# Binder design against a DUF2796 domain-containing protein

The target is a DUF2796 domain-containing protein from Betaproteobacteria.

Target sequence: MRPRASFFLAHLASLVLGLGLAHAKPHEHGVAQLEVSLSGRELSIRFASPLDVFLGWERAPRHEQEVNLYRQLRKDLVQHGFLLSLPAQAACSQRTAQVSDPHQLDGEKSKVPAKPAAEHQDLVVEWSISCDQPSQLKRLGFQGFDRYKRLRRVDVIFNMPAGVGKARLTSRQADLQLP

Starting binder: SLEAHLANLQGHLANNQQQYQENLEEEARAARTESPTRDGRRRKRRRASRGRELEAEIGFLQRQVKKSEAEIAAAAQ

Predicted complex (target, then binder):
Amino acid sequence: MRPRASFFLAHLASLVLGLGLAHAKPHEHGVAQLEVSLSGRELSIRFASPLDVFLGWERAPRHEQEVNLYRQLRKDLVQHGFLLSLPAQAACSQRTAQVSDPHQLDGEKSKVPAKPAAEHQDLVVEWSISCDQPSQLKRLGFQGFDRYKRLRRVDVIFNMPAGVGKARLTSRQADLQLP
Amino acid sequence: SLEAHLANLQGHLANNQQQYQENLEEEARAARTESPTRDGRRRKRRRASRGRELEAEIGFLQRQVKKSEAEIAAAAQ
């Protein structure tokens, strides 16, 4: 307990500090992530996907048609209903959305050069949703597989009042059951 | 209670951190002993995928712990 616990804890503390400095993690081909958290009446959802899942490319847009596709995608993602279906019984309404702008075409600009465009570019969306009947949030439907054939899997992590868990969604199993 | 919720999150976080450390130790041991066969490469890929999954789960749980701690601090005022 004494020496081994101290050695083990010191090793873990060093590793935890390293994780706290980590930037965007490597993504798997065709895999997006969905994080779901419910606290009181606030449903918080974060969705992260390689940009090529939606556009077929991750680089910066090269011409006006590609800029329009990129901007339309970001506009569509403002509403959680573009990708998600919530039970009507939960009586949810969206309060806010934050859609990343990895190519900096519509938002605040970074003056610091980013890594080369050939590196992975994730689209990240965060929705804040107020639900009047949060106990009715027993499931969540994901609606992106039919429209986006490059999307093969969504890895889910959730923190609900009843417990923490994970799941994997596919085109054959697109409904998330929540505890 | 808010405190019970935080304790639950902290328990999940600690468990995932332990699994992450164990996976790192297994990677290190395998690098010293495992031959580069088809099966060896498959096991290496599996350990790497597990490591990425655990990193994602730890990051999520750390954010949830911070939110829960803030809720407790606000309730104490």

All structures and binding effects described here are computed predictions, not experimental measurements.

## Around target Val164

Problem: The starting binder is the template, the best design so far. Its His12, on helix 1, rests against target Val164. What does phenylalanine in place of His12 do?

Solution: The mutation is computed to be strongly unfavorable, and no reliable binding pose emerges. Although valine is nonpolar, the site may not accommodate a larger ring without histidine's polar nitrogens.

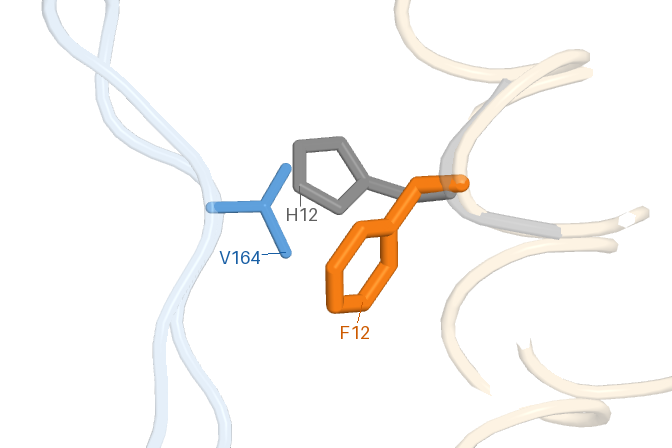
Phenylalanine in place of His12 beside target Val164, overlaid on the template pose, with the old side chain gray, the new one orange and target residues blue. Dashes in these pictures mark polar contacts in a single prediction; only those that persist from model to model count as bonds in the text.

Problem: Binder Gly59, on helix 2, has no consistent target contact. How does arginine in place of Gly59 fare?

Solution: This variant is computed to be highly unfavorable and cannot be docked with confidence. The contacts do not explain why, though a long, charged side chain may need room that glycine leaves free.

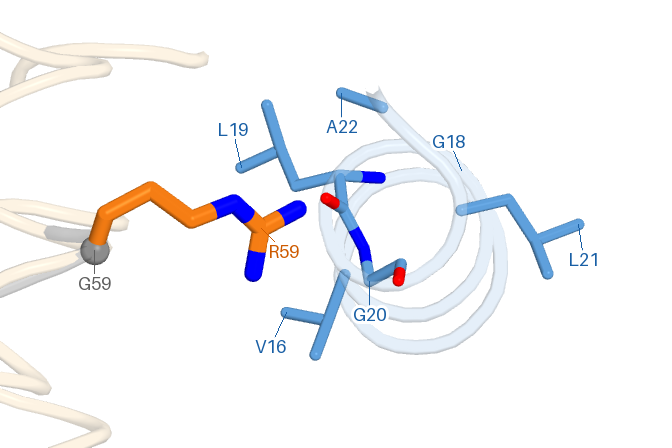
Arginine in place of Gly59, overlaid on the template pose near target Val16 and Gly18 through Ala22.

Problem: Binder Leu61, on helix 2, also lies against target Val164. What follows from arginine in place of Leu61?

Solution: Arginine is computed to be unfavorable, and the binder's placement becomes uncertain. A charged group probably suits this hydrophobic contact poorly.

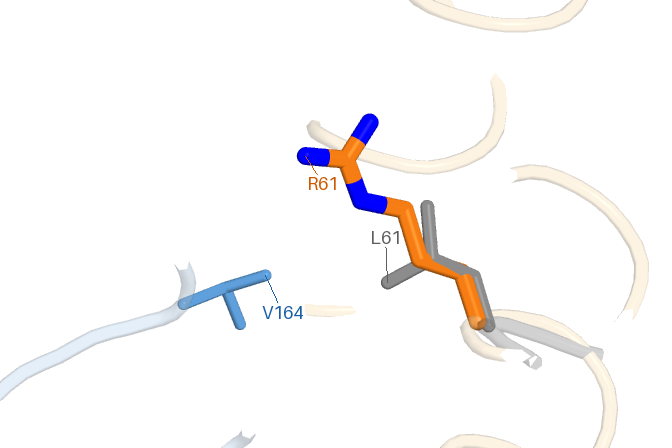
Arginine in place of Leu61, overlaid on the template pose beside target Val164.

## The strand carrying target Asn159

Problem: Binder Leu9, on helix 1, only grazes target Asn159 and Val164. What is the effect of threonine in place of Leu9?

Solution: The mutation is computed to be strongly favorable, and this variant becomes the template. Thr9 hydrogen-bonds to Asn159 and the binder shifts. Its His5 gains a hydrogen bond to Asn159 and a contact with target Pro161, while its Tyr20 meets target Leu17. The smaller, polar side chain may help helix 1 settle in this arrangement.

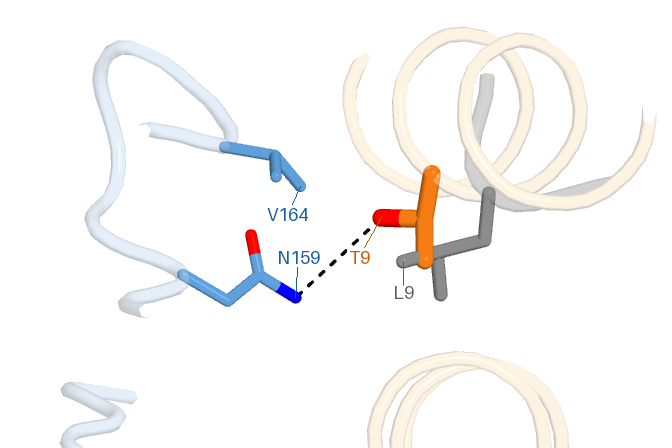
Threonine in place of Leu9, with target Asn159 and Val164.

Problem: Binder Phe60, on helix 2, lies across target Glu35, Ile157, Phe158 and Asn159. How does leucine in place of Phe60 compare?

Solution: Leucine is computed to be very unfavorable, leaving no dependable pose. It is hydrophobic but probably cannot cover the strands as a broad, flat ring does.

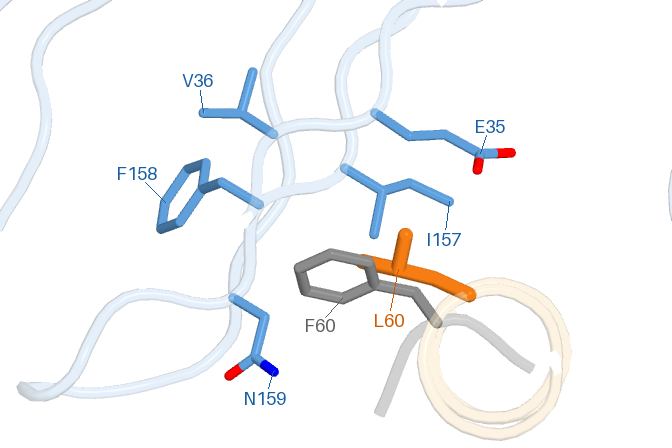
Leucine in place of Phe60, with target Glu35, Val36 and Ile157 through Asn159.

Problem: That patch under binder Phe60 includes polar side chains. What happens with asparagine in place of Phe60?

Solution: This too is computed to be strongly unfavorable, with the docking unresolved. A small amide likely cannot make up for the lost nonpolar surface.

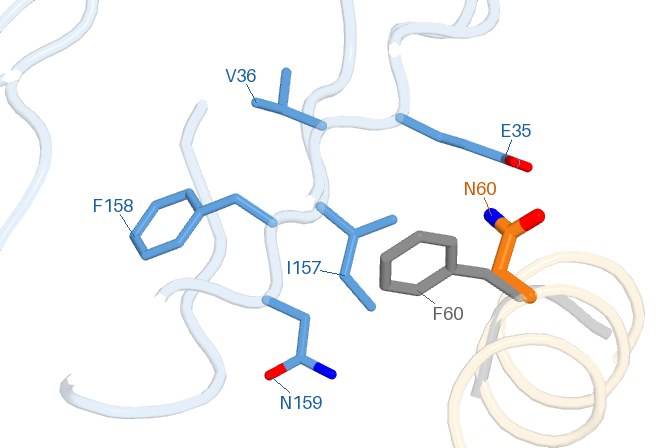
Asparagine in place of Phe60, overlaid on the template pose with target Glu35, Val36 and Ile157 through Asn159.

Problem: Binder His5, on helix 1, hydrogen-bonds to target Asn159 and to the backbone of Pro161, and rests on that proline. What about aspartate in place of His5?

Solution: The variant is computed to be markedly unfavorable. Asp5 holds no lasting contact, and the binder moves. Its Tyr20, Ser49 and Leu61 lose target Leu17, Glu28 and Ile157, respectively. Binder Arg63 meets target Arg46, and binder Lys67 forms a salt bridge with target Glu42, which also comes near the like-charged binder Glu71. Aspartate probably lacks the reach and hydrogen-bond donor that hold histidine here.

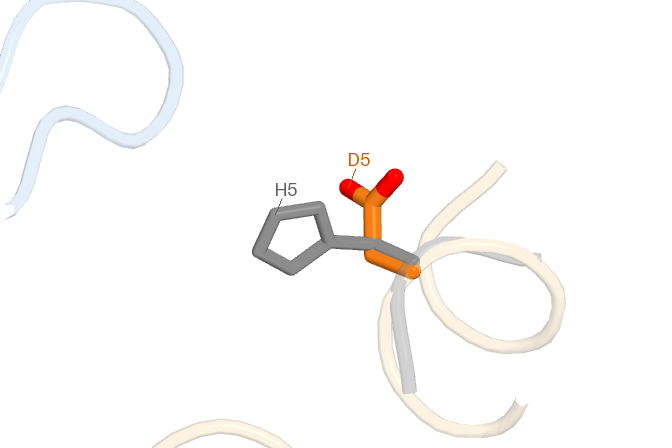
Aspartate in place of His5, with the old binder overlaid on the new pose and no target residue near enough to draw.

## Across the target's strands

Problem: Binder Arg63, on helix 2, forms a salt bridge with target Glu35 but sits near the positive target Arg46. How does tyrosine in place of Arg63 perform?

Solution: Tyrosine is computed to be highly unfavorable, and no convincing complex forms. Pairing with Glu35 seems to matter more than relieving any repulsion from Arg46.

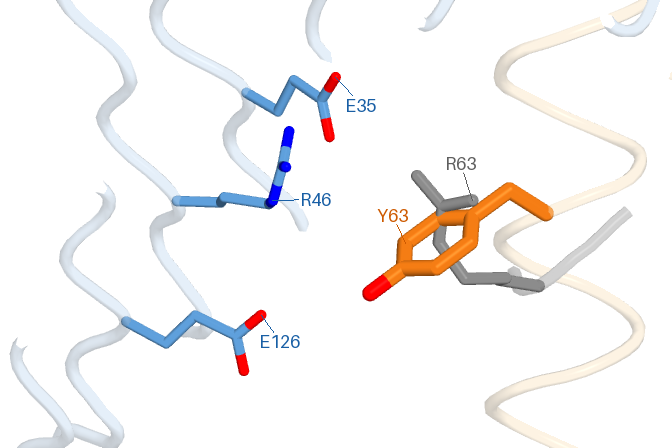
Tyrosine in place of Arg63, with target Glu35, Arg46 and Glu126.

Problem: Binder Phe60 covers target Glu35 and Ile157 through Asn159. What does tyrosine in place of Phe60 do?

Solution: The mutation is computed to be strongly unfavorable, again without a trustworthy pose. The ring is preserved, so the added hydroxyl may be crowded or buried without a partner.

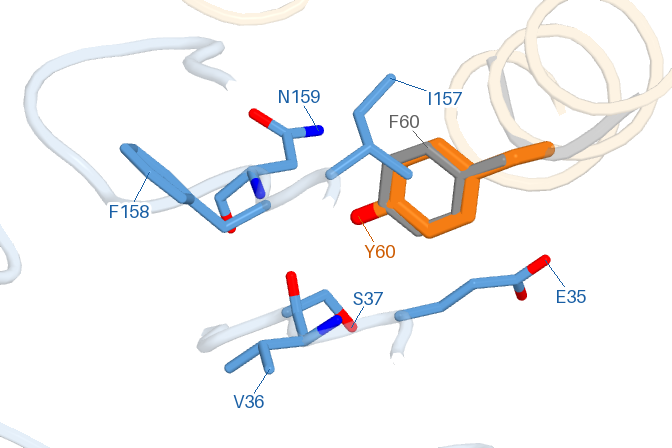
Tyrosine in place of Phe60, overlaid on the template pose with target Glu35 through Ser37 and Ile157 through Asn159.

Problem: Binder His5 bridges target Asn159 and Pro161. How does threonine in place of His5 compare?

Solution: Threonine is computed to be unfavorable. It makes no persistent target contact. Although it can donate a hydrogen bond, it is probably too short, like aspartate, to stand in for the ring.

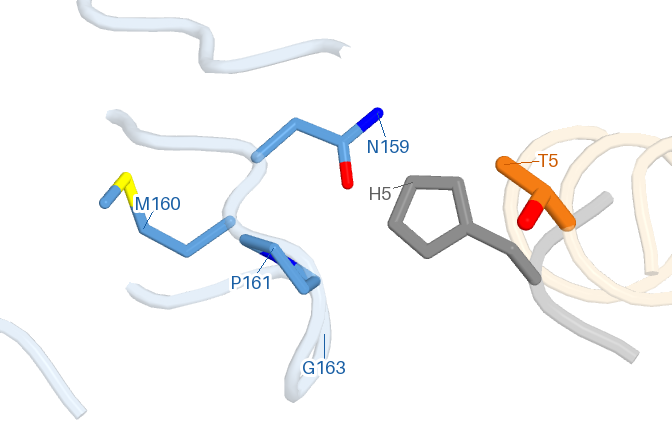
Threonine in place of His5, with target Asn159, Met160, Pro161 and Gly163.

Problem: Binder Gln64, on helix 2, hydrogen-bonds to target Ser37 and Asn159 and lies against the latter. What comes of glutamate in place of Gln64?

Solution: The variant is computed to be very unfavorable, and its binding position is uncertain. Glutamate keeps the shape but exchanges a hydrogen-bond donor for a negative charge, which likely disrupts these neutral contacts.

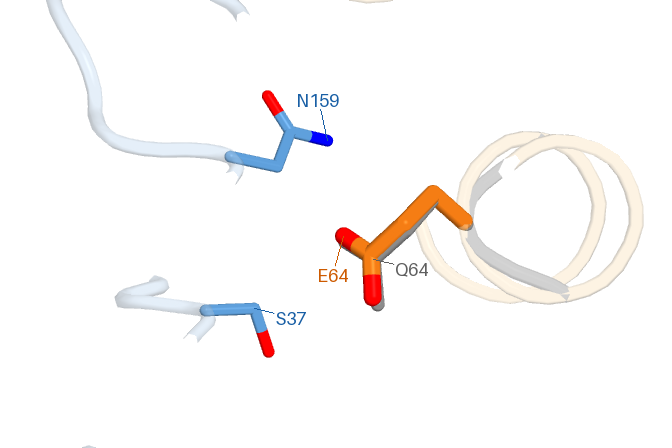
Glutamate in place of Gln64, overlaid on the template pose with target Ser37 and Asn159.

## Target Asp155 to Arg168

Problem: Binder Glu53, on helix 2, makes a salt bridge with target Arg168. What is the effect of lysine in place of Glu53?

Solution: The charge reversal is computed to be favorable, so this variant, which retains Thr9, becomes the template. Lys53 lies against target Asp155, and the pose shifts. Binder Asn16 gains a hydrogen bond to target Lys166, while binder Tyr20 leaves target Leu17. A positive charge near Asp155 may help, although no salt bridge appears between them.

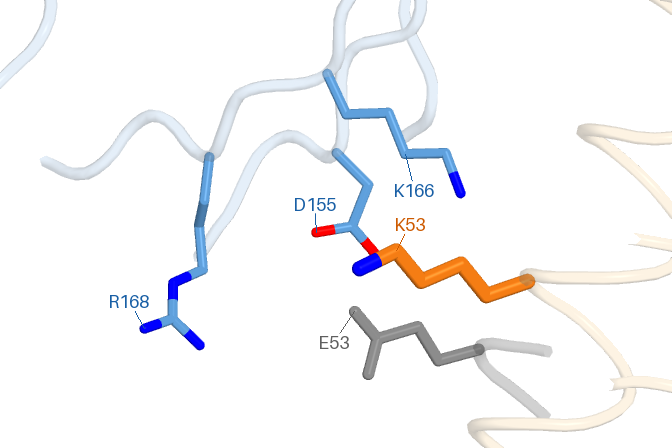
Lysine in place of Glu53, with target Asp155, Lys166 and Arg168.

Problem: Binder Phe60 now touches target Glu35 through Ser37 as well as Ile157 through Asn159. How does leucine in place of Phe60 fare in this template?

Solution: Once more it is computed to be strongly unfavorable, yielding no reliable pose. The apparent need for the ring survives the shift.

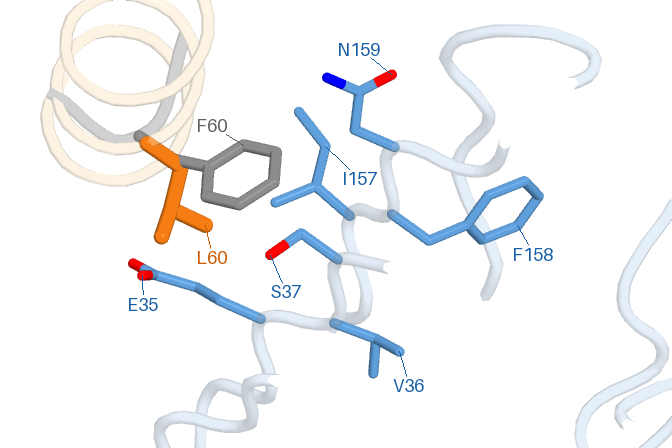
Leucine in place of Phe60, overlaid on the template pose with target Glu35 through Ser37 and Ile157 through Asn159.

Problem: Binder Leu61 nestles against target Ile157 and Val164. What happens with phenylalanine in place of Leu61?

Solution: The mutation is computed to be highly unfavorable. Phe61 keeps both contacts, but the binder shifts and its His5 loses its hold on target Asn159 and Pro161. Binder Arg52 gains a salt bridge to target Glu28, and binder Arg63 meets target Arg46. The bulkier ring may displace helix 1; together with the arginine result, this suggests a need for a compact hydrophobic residue.

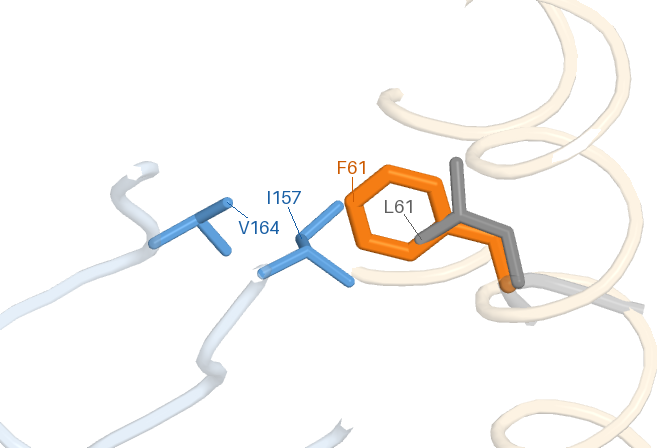
Phenylalanine in place of Leu61 beside target Ile157 and Val164, with the old binder overlaid on the new pose.

Problem: In this template, binder Thr9 only brushes target Asn159 and Val164. What does leucine in place of Thr9, the original residue, do?

Solution: The reversion is computed to be roughly neutral, and the template keeps Thr9. Leu9 rests on Val164, while binder His5 and Asn8 lose hydrogen bonds to the target backbone at Pro161 and Val164, respectively. These changes may offset each other. Threonine's earlier advantage thus seems to depend on the surrounding sequence and pose.

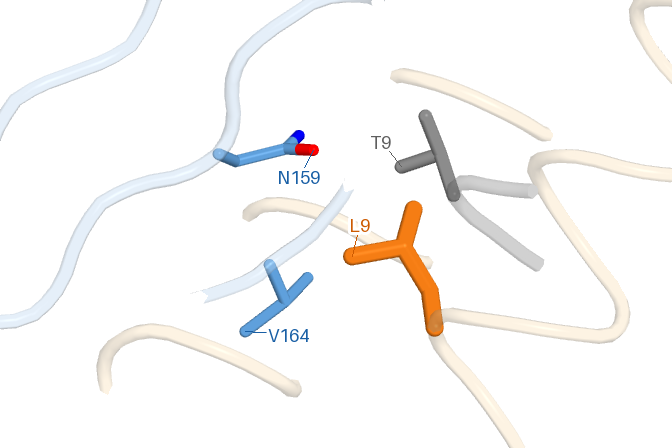
Leucine in place of Thr9, with target Asn159 and Val164.

## What the target asks of a binder

The best design carries threonine in place of Leu9 and lysine in place of Glu53. It is computed to be far more favorable than the starting binder, with a confidently modelled interface.

Final binder: SLEAHLANTQGHLANNQQQYQENLEEEARAARTESPTRDGRRRKRRRASRGRKLEAEIGFLQRQVKKSEAEIAAAAQ

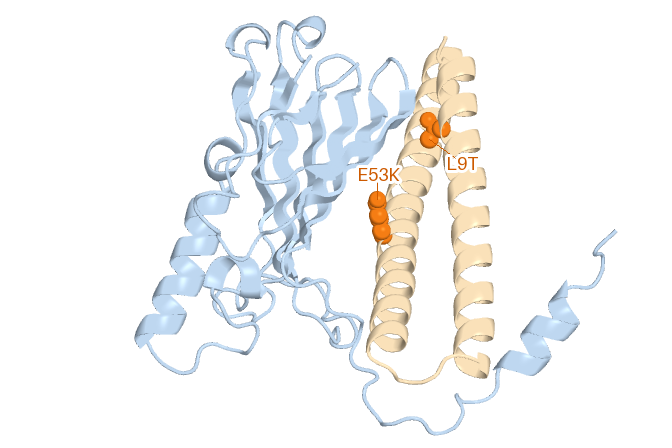
The final complex, with the target pale blue, the binder pale orange and the side chains that differ from the start as orange spheres.

On binder helix 2, the predictions favor phenylalanine at 60 spanning the target's strands, leucine at 61 against Ile157 and Val164, arginine at 63 paired with Glu35, and a neutral amide at 64 bonded to Asn159. They prefer lysine to glutamate at 53, near target Asp155.

On helix 1, they favor histidine at 5, reaching target Asn159 and Pro161, and at 12, against Val164. Position 9 accepts threonine or leucine once Lys53 is present. Binder Asn8, Asn16, Ser49, Glu57 and Glu71 also contact the target, but no variant tests them.

The predictions argue against smaller residues or an added hydroxyl at binder position 60, extra bulk or positive charge at 61, and short side chains at 5. They also disfavor phenylalanine at 12, arginine in place of Gly59, tyrosine at 63 and a negative charge at 64.